# Mutations in a minibinder against the DNA repair enzyme AdaA

A lone tryptophan, flanked by leucines, an isoleucine and a methionine, marks a largely helical site on AdaA, a bifunctional transcriptional activator and DNA repair enzyme from Gammaproteobacteria.

Target sequence: MTTNQKFKKLSAGRGYIADNYQVPLSLSGIAKHSNMSPYYFLRAFKDTFGETPNEFLIRLRVEKAKKMLIMENLSVSEICERVGYISLGSFSSLFLKQTGMAPTLYRRKLWALSTEAYCFPSQAIPACYAYHFLGKLAS

Starting binder sequence: PSQAQKIRAEGKRNFEKAYKEWKELKASGKASPKELIHAMREVLAAAVEYIDRHRPVMKLEGPKPGDEQEIKNVEAVMLM

This is the structural model for those sequences.
């Protein structure tokens, strides 16, 4: 199997995870979408993308939860359900482990920051991050 | 270009787009407080997304000069 064919097959599996993160997924089920054995898929996926399929799934779910916590006025329970967790306790524990904050604290801090940047523009952190993080923004 | 360069460029583009939209909305003088706060949340979300997607690339290709400071800068936003 060529390197291009291998990457294409692994990307199909990664795409399947990205399209179905909201439901339970198994390694064998994901590997089928790459036409690979589960063992080979696990190793090849990690070598290619820098994380296991399960690490990618967890990261994706937490990433989606962060965005919903910041952008949406949904309850933590509803966000938990939308990112594929049945148990709020399990979701909250995982979120705390991955981010260092409980979901409610995470939202509170980011919402306070967005309100503070509006109320005190000279103290706005995003402009500072634009110059330090992403380089100079014109205008 | 490497995968790390692509992720950095995409994250940078997304952040710059959100930041520009916020600046334009603020400069218009027509935006409500709610609209300005929402636009700022888009900026914060773009910064967080960049860090989350950059981390596994650093594991694969190794950290680049300045990576730790960039992550620290974005994380400092969340701790203020």
């Amino acid at each position: 199997m060529t390197t291009n064919q291998k990457f294409k097959k692994l990307s199909a599996g990664r795409g399947y995870i990205a399209d179905n993160y909201q439901v339970p997924l198994s390694l064998s089920g994901i590997a089928k979408h790459s036409n690979m054995s589960p063992y080979y898929f696990l190793r090849a996926f990690k070598d290619t993308f820098g994380e296991t399929p399960n690490e990618f799934l967890i990261r994706l779910r937490v990433e989606k939860a962060k965005k919903m916590l910041i952008m949406e006025n949904l309850s933590v329970s509803e966000i938990c359900e939308r990112v594929g967790y049945i148990s709020l306790g399990s979701f909250s524990s995982l979120f705390l482990k991955q981010t260092g904050m409980a979901p409610t604290l995470y939202r509170r801090k980011l919402w306070a920051l967005s309100t503070e940047a509006y109320c005190f523009p000279s103290q706005a952190i995003p402009a500072c991050y634009a110059y330090h993080f992403l380089g100079k923004l014109a205008s | 270009p490497s995968q790390a360069q692509k992720i950095r460029a995409e994250g940078k583009r997304n952040f710059e787009k959100a930041y520009k939209e916020w600046k334009e909305l603020k400069a218009s003088g027509k935006a409500s407080p709610k609209e300005l706060i929402h636009a700022m949340r888009e900026v914060l979300a773009a910064a967080v997304e960049y860090i989350d997607r950059h981390r596994p690339v650093m594991k694969l290709e190794g950290p680049k000069p300045g990576d730790e400071q960039e992550i620290k800068n974005v994380e400092a936003v969340m701790l203020m």

The 80-residue binder has three helices and meets the target mainly through the second. All structures and outcomes here come from computation, not measurement. Each variant is built on and compared with the parent, the best design up to that point. Target residues are labelled as such, and all others belong to the binder.

1. When M40K+E49T is modelled, the complex is greatly stabilized. On helix 2, E49 lies against the like-charged target E63, and T49 keeps that contact without the charge. K40 retains target S114 but gives up target A117. The binder shifts, moving D52 away from target E63, bringing A45 onto target I70 and parting Y50 from target F133. Relief of repulsion is a plausible cause, although neither mutation is tested alone. This variant becomes the parent.

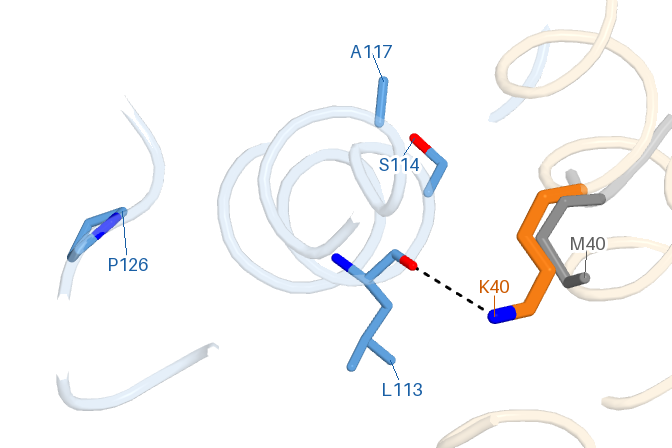
M40K with the old side chain in gray, the new one in orange, and target L113, S114, A117 and P126 in blue. Here and below, any dashes link polar atoms that lie close in one sampled model; only those that persist from model to model count as bonds in the text.

2. Under I7H+L79Q, the interface is predicted to be about as strong as before. Position 7 on helix 1 only grazes target R14, with histidine also brushing target R59. Position 79 on helix 3 skims target L113 in either form. Both seem too peripheral to matter much, and the parent is retained.

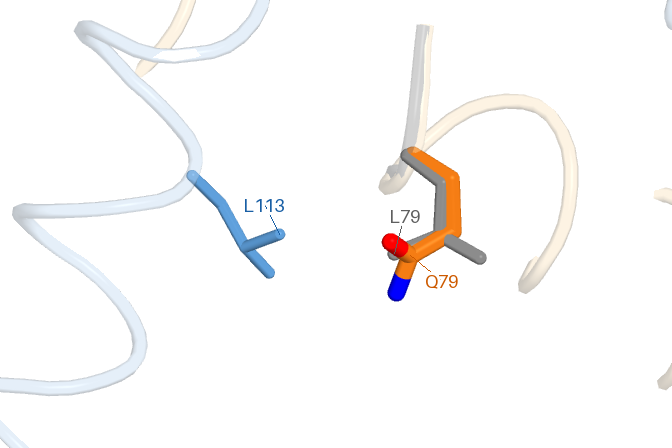
L79Q beside target L113, with the parent overlaid on the new pose.

3. The binder is altered by K26W+L44I, and its predicted grip is greatly loosened. K26 on helix 1 has no steady partner, whereas W26 reaches target F120 and P121. On helix 2, I44 keeps the leucine's contacts with target L110, L113 and S114 and adds target I70. The pose shifts, but these added contacts do not explain the loss.

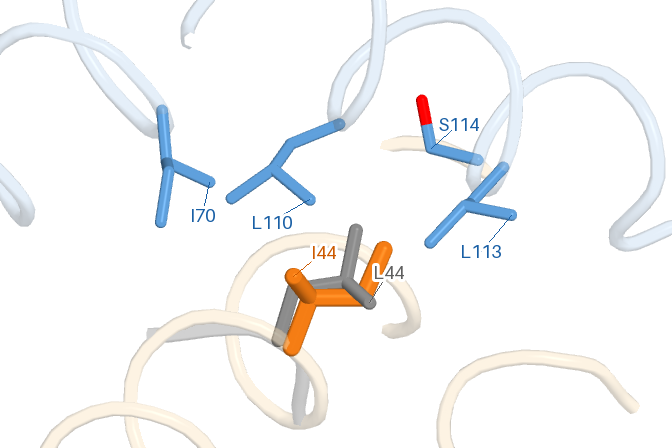
L44I among target I70, L110, L113 and S114, with the parent overlaid on the new pose.

4. Assuming the binder acquires K26Q+R41F, the complex is expected to be far less stable. In the parent, R41 on helix 2 lies along target I70, M71 and W111 and hydrogen-bonds to target S114. The variant cannot be placed reliably. Since K26 has no lasting contact, the likelier cause is a rigid ring fitting poorly where a flexible chain lay.

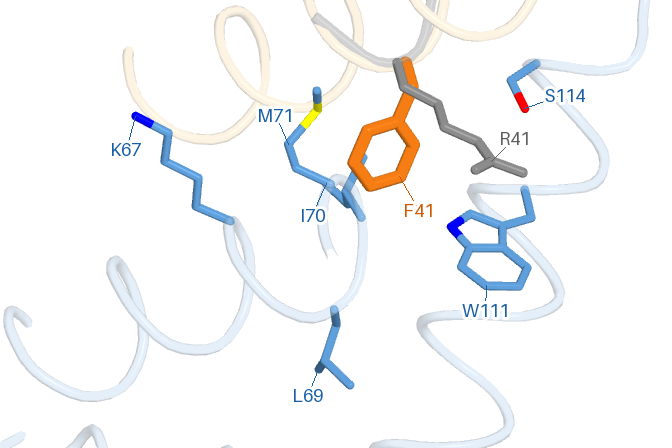
R41F overlaid on the parent's pose, near target I70, M71, W111 and S114.

5. Variant A45F+R53K is predicted to be affinity-lowering. On helix 2, A45 sits against target I70 and M71, while F45 leaves the methionine for target K66 and K67. K53 preserves the arginine's salt bridge to target E63, but T49 loses touch with that glutamate. Crowding by the ring may be responsible, though the shorter lysine could contribute.

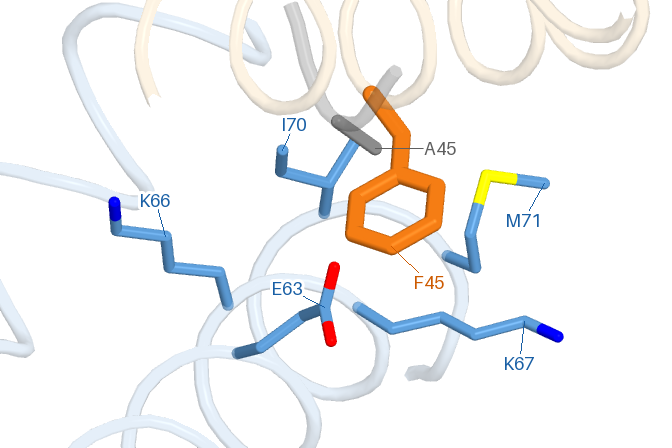
A45F with target E63, K66, K67, I70 and M71.

6. When K40L+D52L is modelled, the complex is severely destabilized. The parent's K40 rests on target S114, and its D52, further along helix 2, forms a salt bridge with target K66. No dependable arrangement emerges for the variant. Leucine cannot supply that charge pairing, which may account for part of the loss.

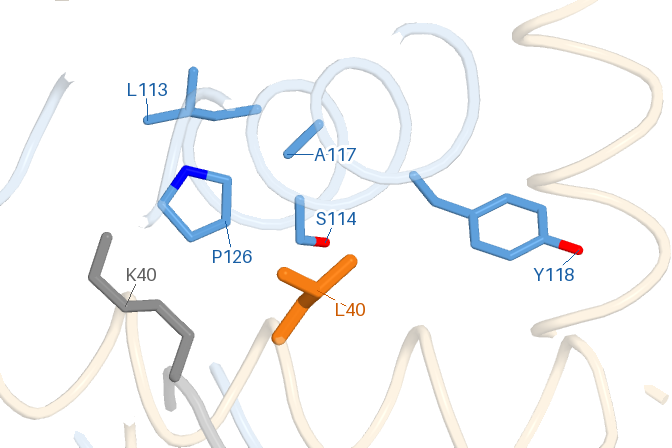
K40L with target L113, S114, A117 and Y118.

7. Under L44F+A45F, the interface is expected to become much weaker. These neighbours normally face a mostly nonpolar surface, L44 at target L110, L113 and S114, and A45 at target I70 and M71. The variant's placement is uncertain, but two adjacent aromatic rings probably exceed the available room.

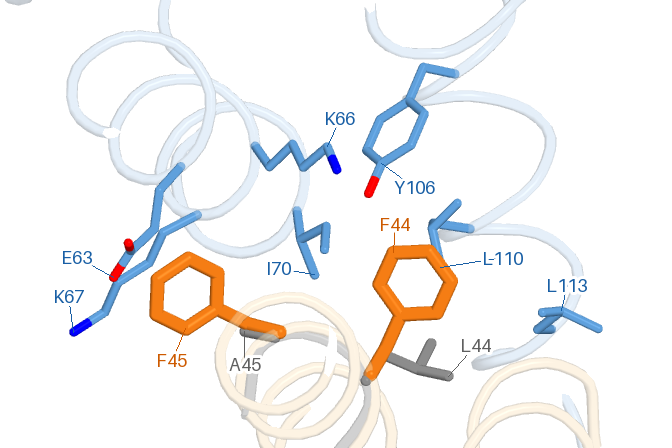
L44F+A45F overlaid on the parent's pose, near target K66, K67, I70, L110 and L113.

8. The binder is altered by R41K+L60I, and its computed grip stays about as it was. K41 covers the same target I70, M71, W111 and S114 as arginine but lacks the hydrogen bond, suggesting that the long aliphatic stem matters more. At the end of helix 2, I60 settles on target G50, replacing light contact with target T48, F49 and G50. Neither mutation is kept.

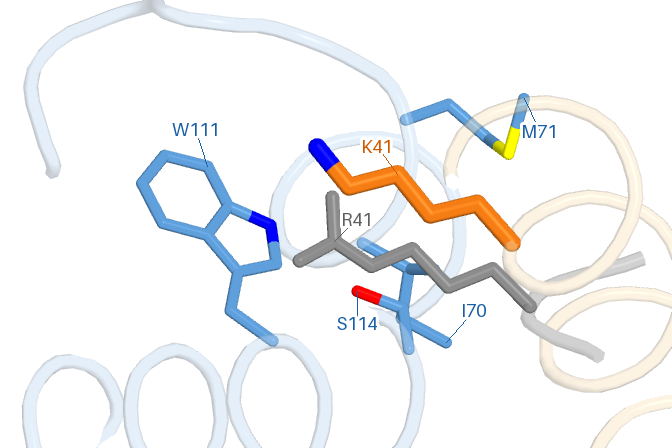
R41K with target I70, M71, W111 and S114.

9. Variant R41Q+L44V is predicted to lower affinity sharply. Q41 still meets target M71 and S114 but no longer reaches target I70 or W111. V44 keeps target L110 and L113 while exchanging target S114 for target I70. Both side chains are shorter, and together they may leave this hydrophobic patch underfilled.

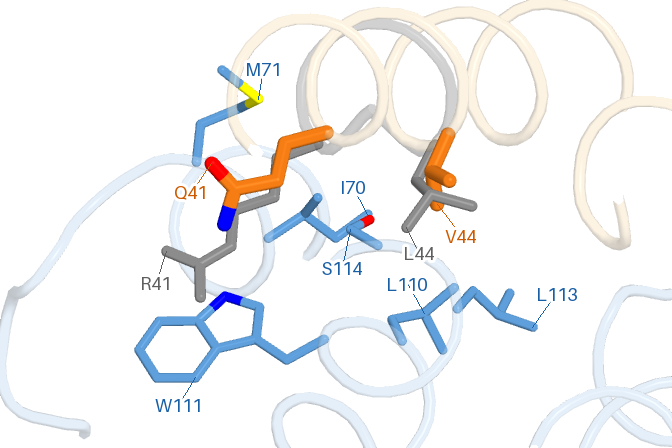
R41Q+L44V with target I70, M71, L110, W111, L113 and S114.

10. Assuming the binder acquires Q3F+R41M, the modelled complex is about as stable as before. On helix 1, Q3 only brushes target R14, whereas F3 lies against target F7, R14 and F49. M41 holds target I70, M71 and W111 but loses target S114, and A45 slips off target I70. Gains and losses may cancel, or each may be small. The parent stands.

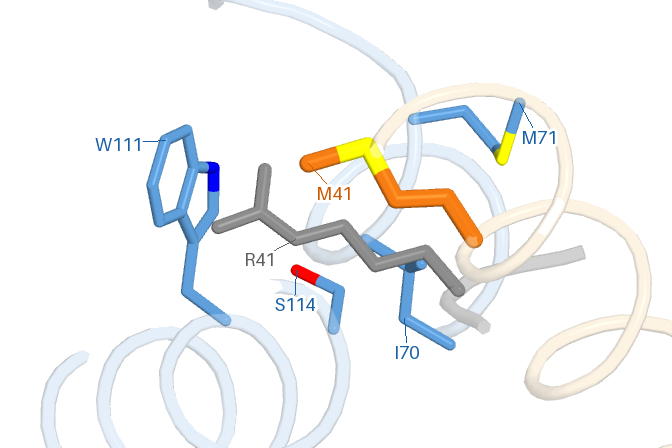
R41M with target I70, M71, W111 and S114.

11. When E42Q+R53V is modelled, the complex is destabilized. Position 42 on helix 2 touches target M71 as either glutamate or glutamine. V53, however, forfeits the salt bridge to target E63 and only skims target R59. The missing charge pair is the more likely explanation.

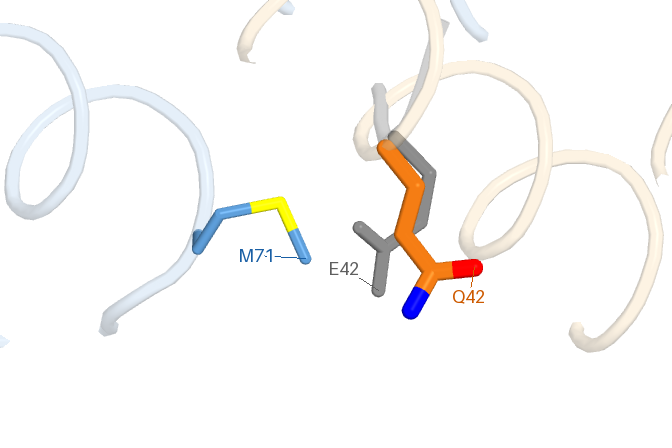
E42Q beside target M71.

12. Under Q3Y+A45V, the interface is predicted to become stronger. Unlike the loosely engaged glutamine, Y3 rests against target F7, R14 and F49 and hydrogen-bonds to the arginine. V45 keeps the alanine's contacts with target I70 and M71 and adds target K67. L60 settles onto target T48, although R53 now lies near the like-charged target R59. A polar aromatic and a modest gain in bulk may both help, but their effects are not separated. This variant becomes the parent.

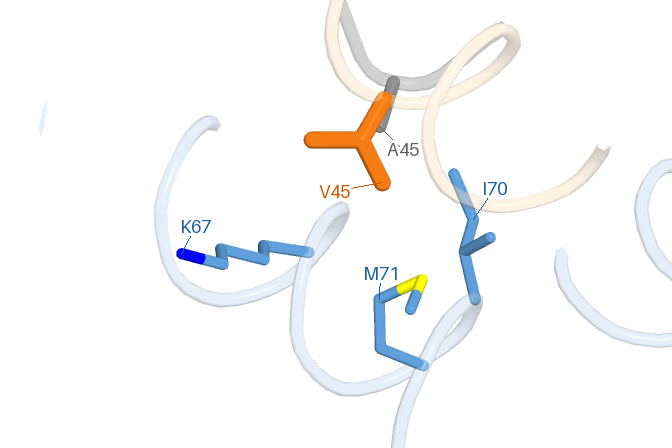
A45V with target K67, I70 and M71.

13. The binder is altered by D52T+K59R, and its modelled grip is much looser. T52 reduces the salt bridge with target K66 to a hydrogen bond. Late in helix 2, position 59 trades a faint contact with target G50 for one with target K97. The binder shifts, and L60 leaves target F49. As in variant 6, the result suggests that the negative charge at position 52 matters.

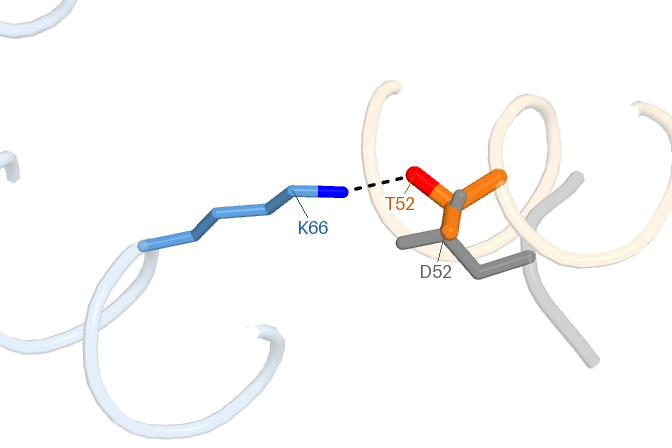
D52T beside target K66.

14. Assuming the binder acquires V48Y+E75I, the complex is expected to be less stable. V48 on helix 2 lightly touches target K66, I70 and Y106, while Y48 leans on target L110. On helix 3, position 75 moves from target L134 to target I125. The pose changes, possibly because the ring needs more space than valine does.

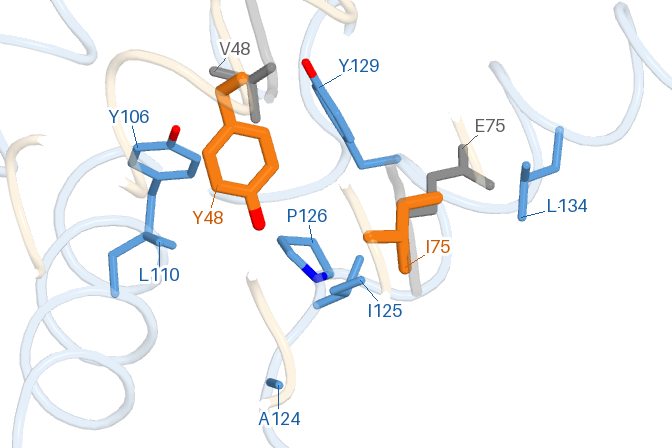
V48Y+E75I with target Y106, L110, I125 and L134.

15. Variant L60Y+E75K is computed to be strongly affinity-lowering. L60 sits on target T48, F49 and G50, but Y60 ends up elsewhere, grazing target F133, L134 and G135. K75 loses target L134 and finds no stable partner. The repositioning also breaks the salt bridge between R53 and target E63 and separates P56 from target E51. Either the added bulk or the charge reversal could drive it.

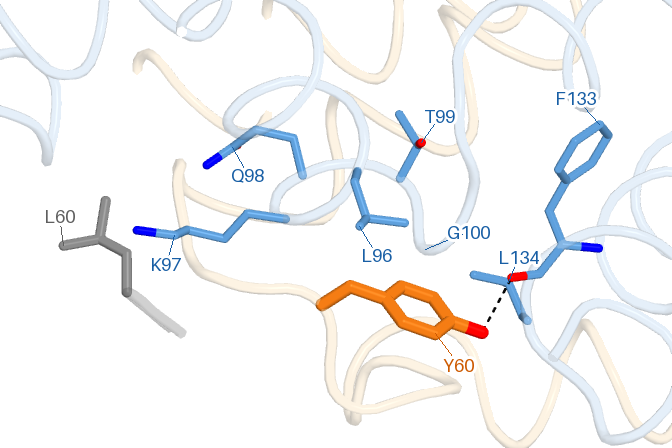
L60Y near target K97, F133 and L134, with the parent overlaid on the new pose.

16. When R41F+L44M is modelled, the complex is greatly destabilized. The parent's R41 and L44 together cover target I70, M71, L110, W111, L113 and S114, and the variant yields no trustworthy geometry for comparison. The resemblance to variant 4 points to phenylalanine at position 41, although M44 may add to the loss.

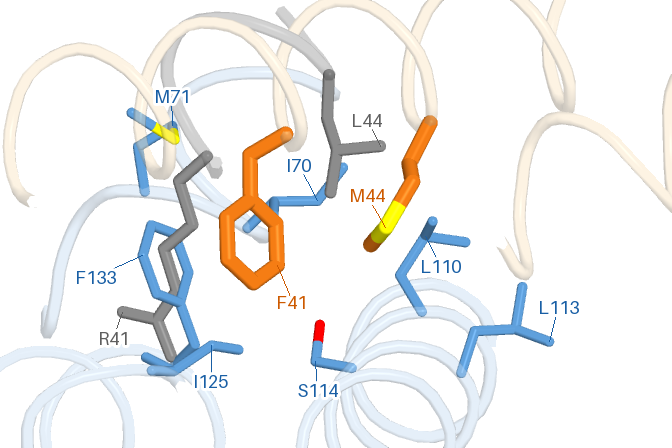
R41F+L44M with target I70, M71, L110, L113 and S114.

17. Under V48W+E75V, the predicted interface becomes far weaker. W48 presses against target K66, Y106 and L110, where valine makes only light contacts, and position 75 moves from target L134 to target F120. As the binder shifts, I37 loses target S114, and L60 loses target T48 and F49. Taken with variant 14, this suggests that a large ring displaces helix 2, but both variants also remove E75.

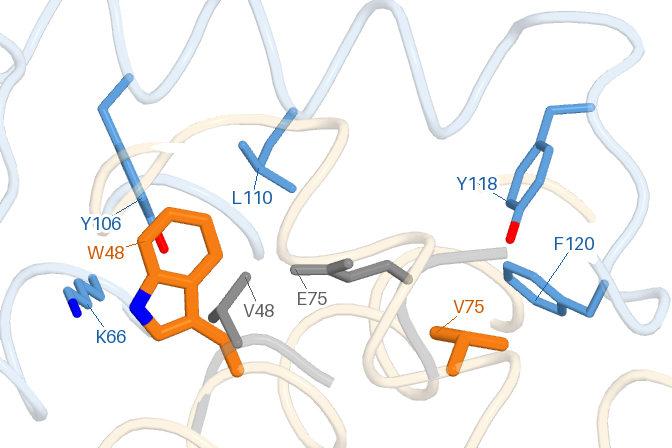
V48W+E75V near target K66, Y106, L110 and F120, with the parent overlaid on the new pose.

18. The binder is altered by E42I+L60M, which is expected to loosen its grip. I42 maintains the contact with target M71. M60 only skims target T48 and F49, where leucine sits firmly, and loses target G50, while P56 parts from target E51. Poorer seating at this end of helix 2 is a reasonable explanation.

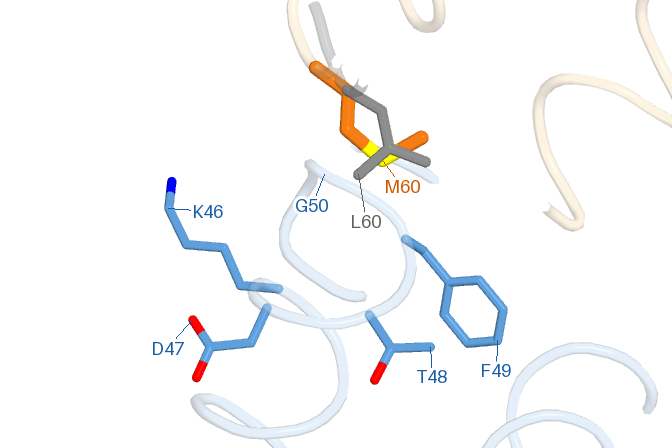
L60M with target T48, F49 and G50.

19. Assuming the binder acquires Y3I+R53E, the complex is predicted to be far less stable. I3 keeps target F7 and F49 but loses target R14 and the hydrogen bond to it. E53 removes the like-charge pairing with target R59, yet turns the salt bridge with target E63 into a repulsion, and the pose shifts. Both polar losses probably contribute.

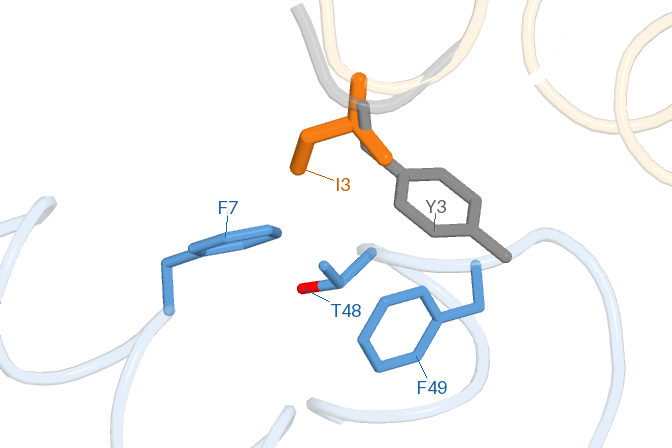
Y3I near target F7, T48 and F49, with the parent overlaid on the new pose.

The best design overall is variant 12, which carries Q3Y+M40K+A45V+E49T and is predicted to bind far better than the starting binder.

Final binder sequence: PSYAQKIRAEGKRNFEKAYKEWKELKASGKASPKELIHAKREVLVAAVTYIDRHRPVMKLEGPKPGDEQEIKNVEAVMLM

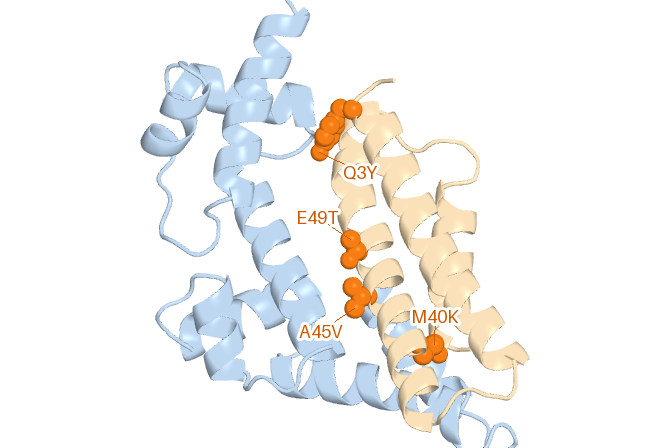
The whole final complex, with the target pale blue, the binder pale orange and the side chains that differ from the start as orange spheres.

Because the mutations come in pairs, preferences at single positions remain inferences. The predictions favor a binder whose second helix covers the hydrophobic patch formed by target I70, M71, L110, W111 and L113. Position 41 suits a long, flexible side chain that reaches the tryptophan, with lysine and methionine apparently tolerated in place of arginine. Leucine is preferred at 44, where every replacement accompanies a large loss, and compact valines suit 45 and 48. Beside this patch, the favored charges complement the target, with D52 against target K66, R53 against target E63, and a neutral residue such as threonine at 49. Tyrosine at 3 and leucine at 60 cover the region around target F49, the tyrosine also bonding to target R14. The predictions disfavor aromatic rings at 41, 44, 45, 48 and 60, the loss of either salt bridge, and acidic side chains at 49 or 53 facing target E63.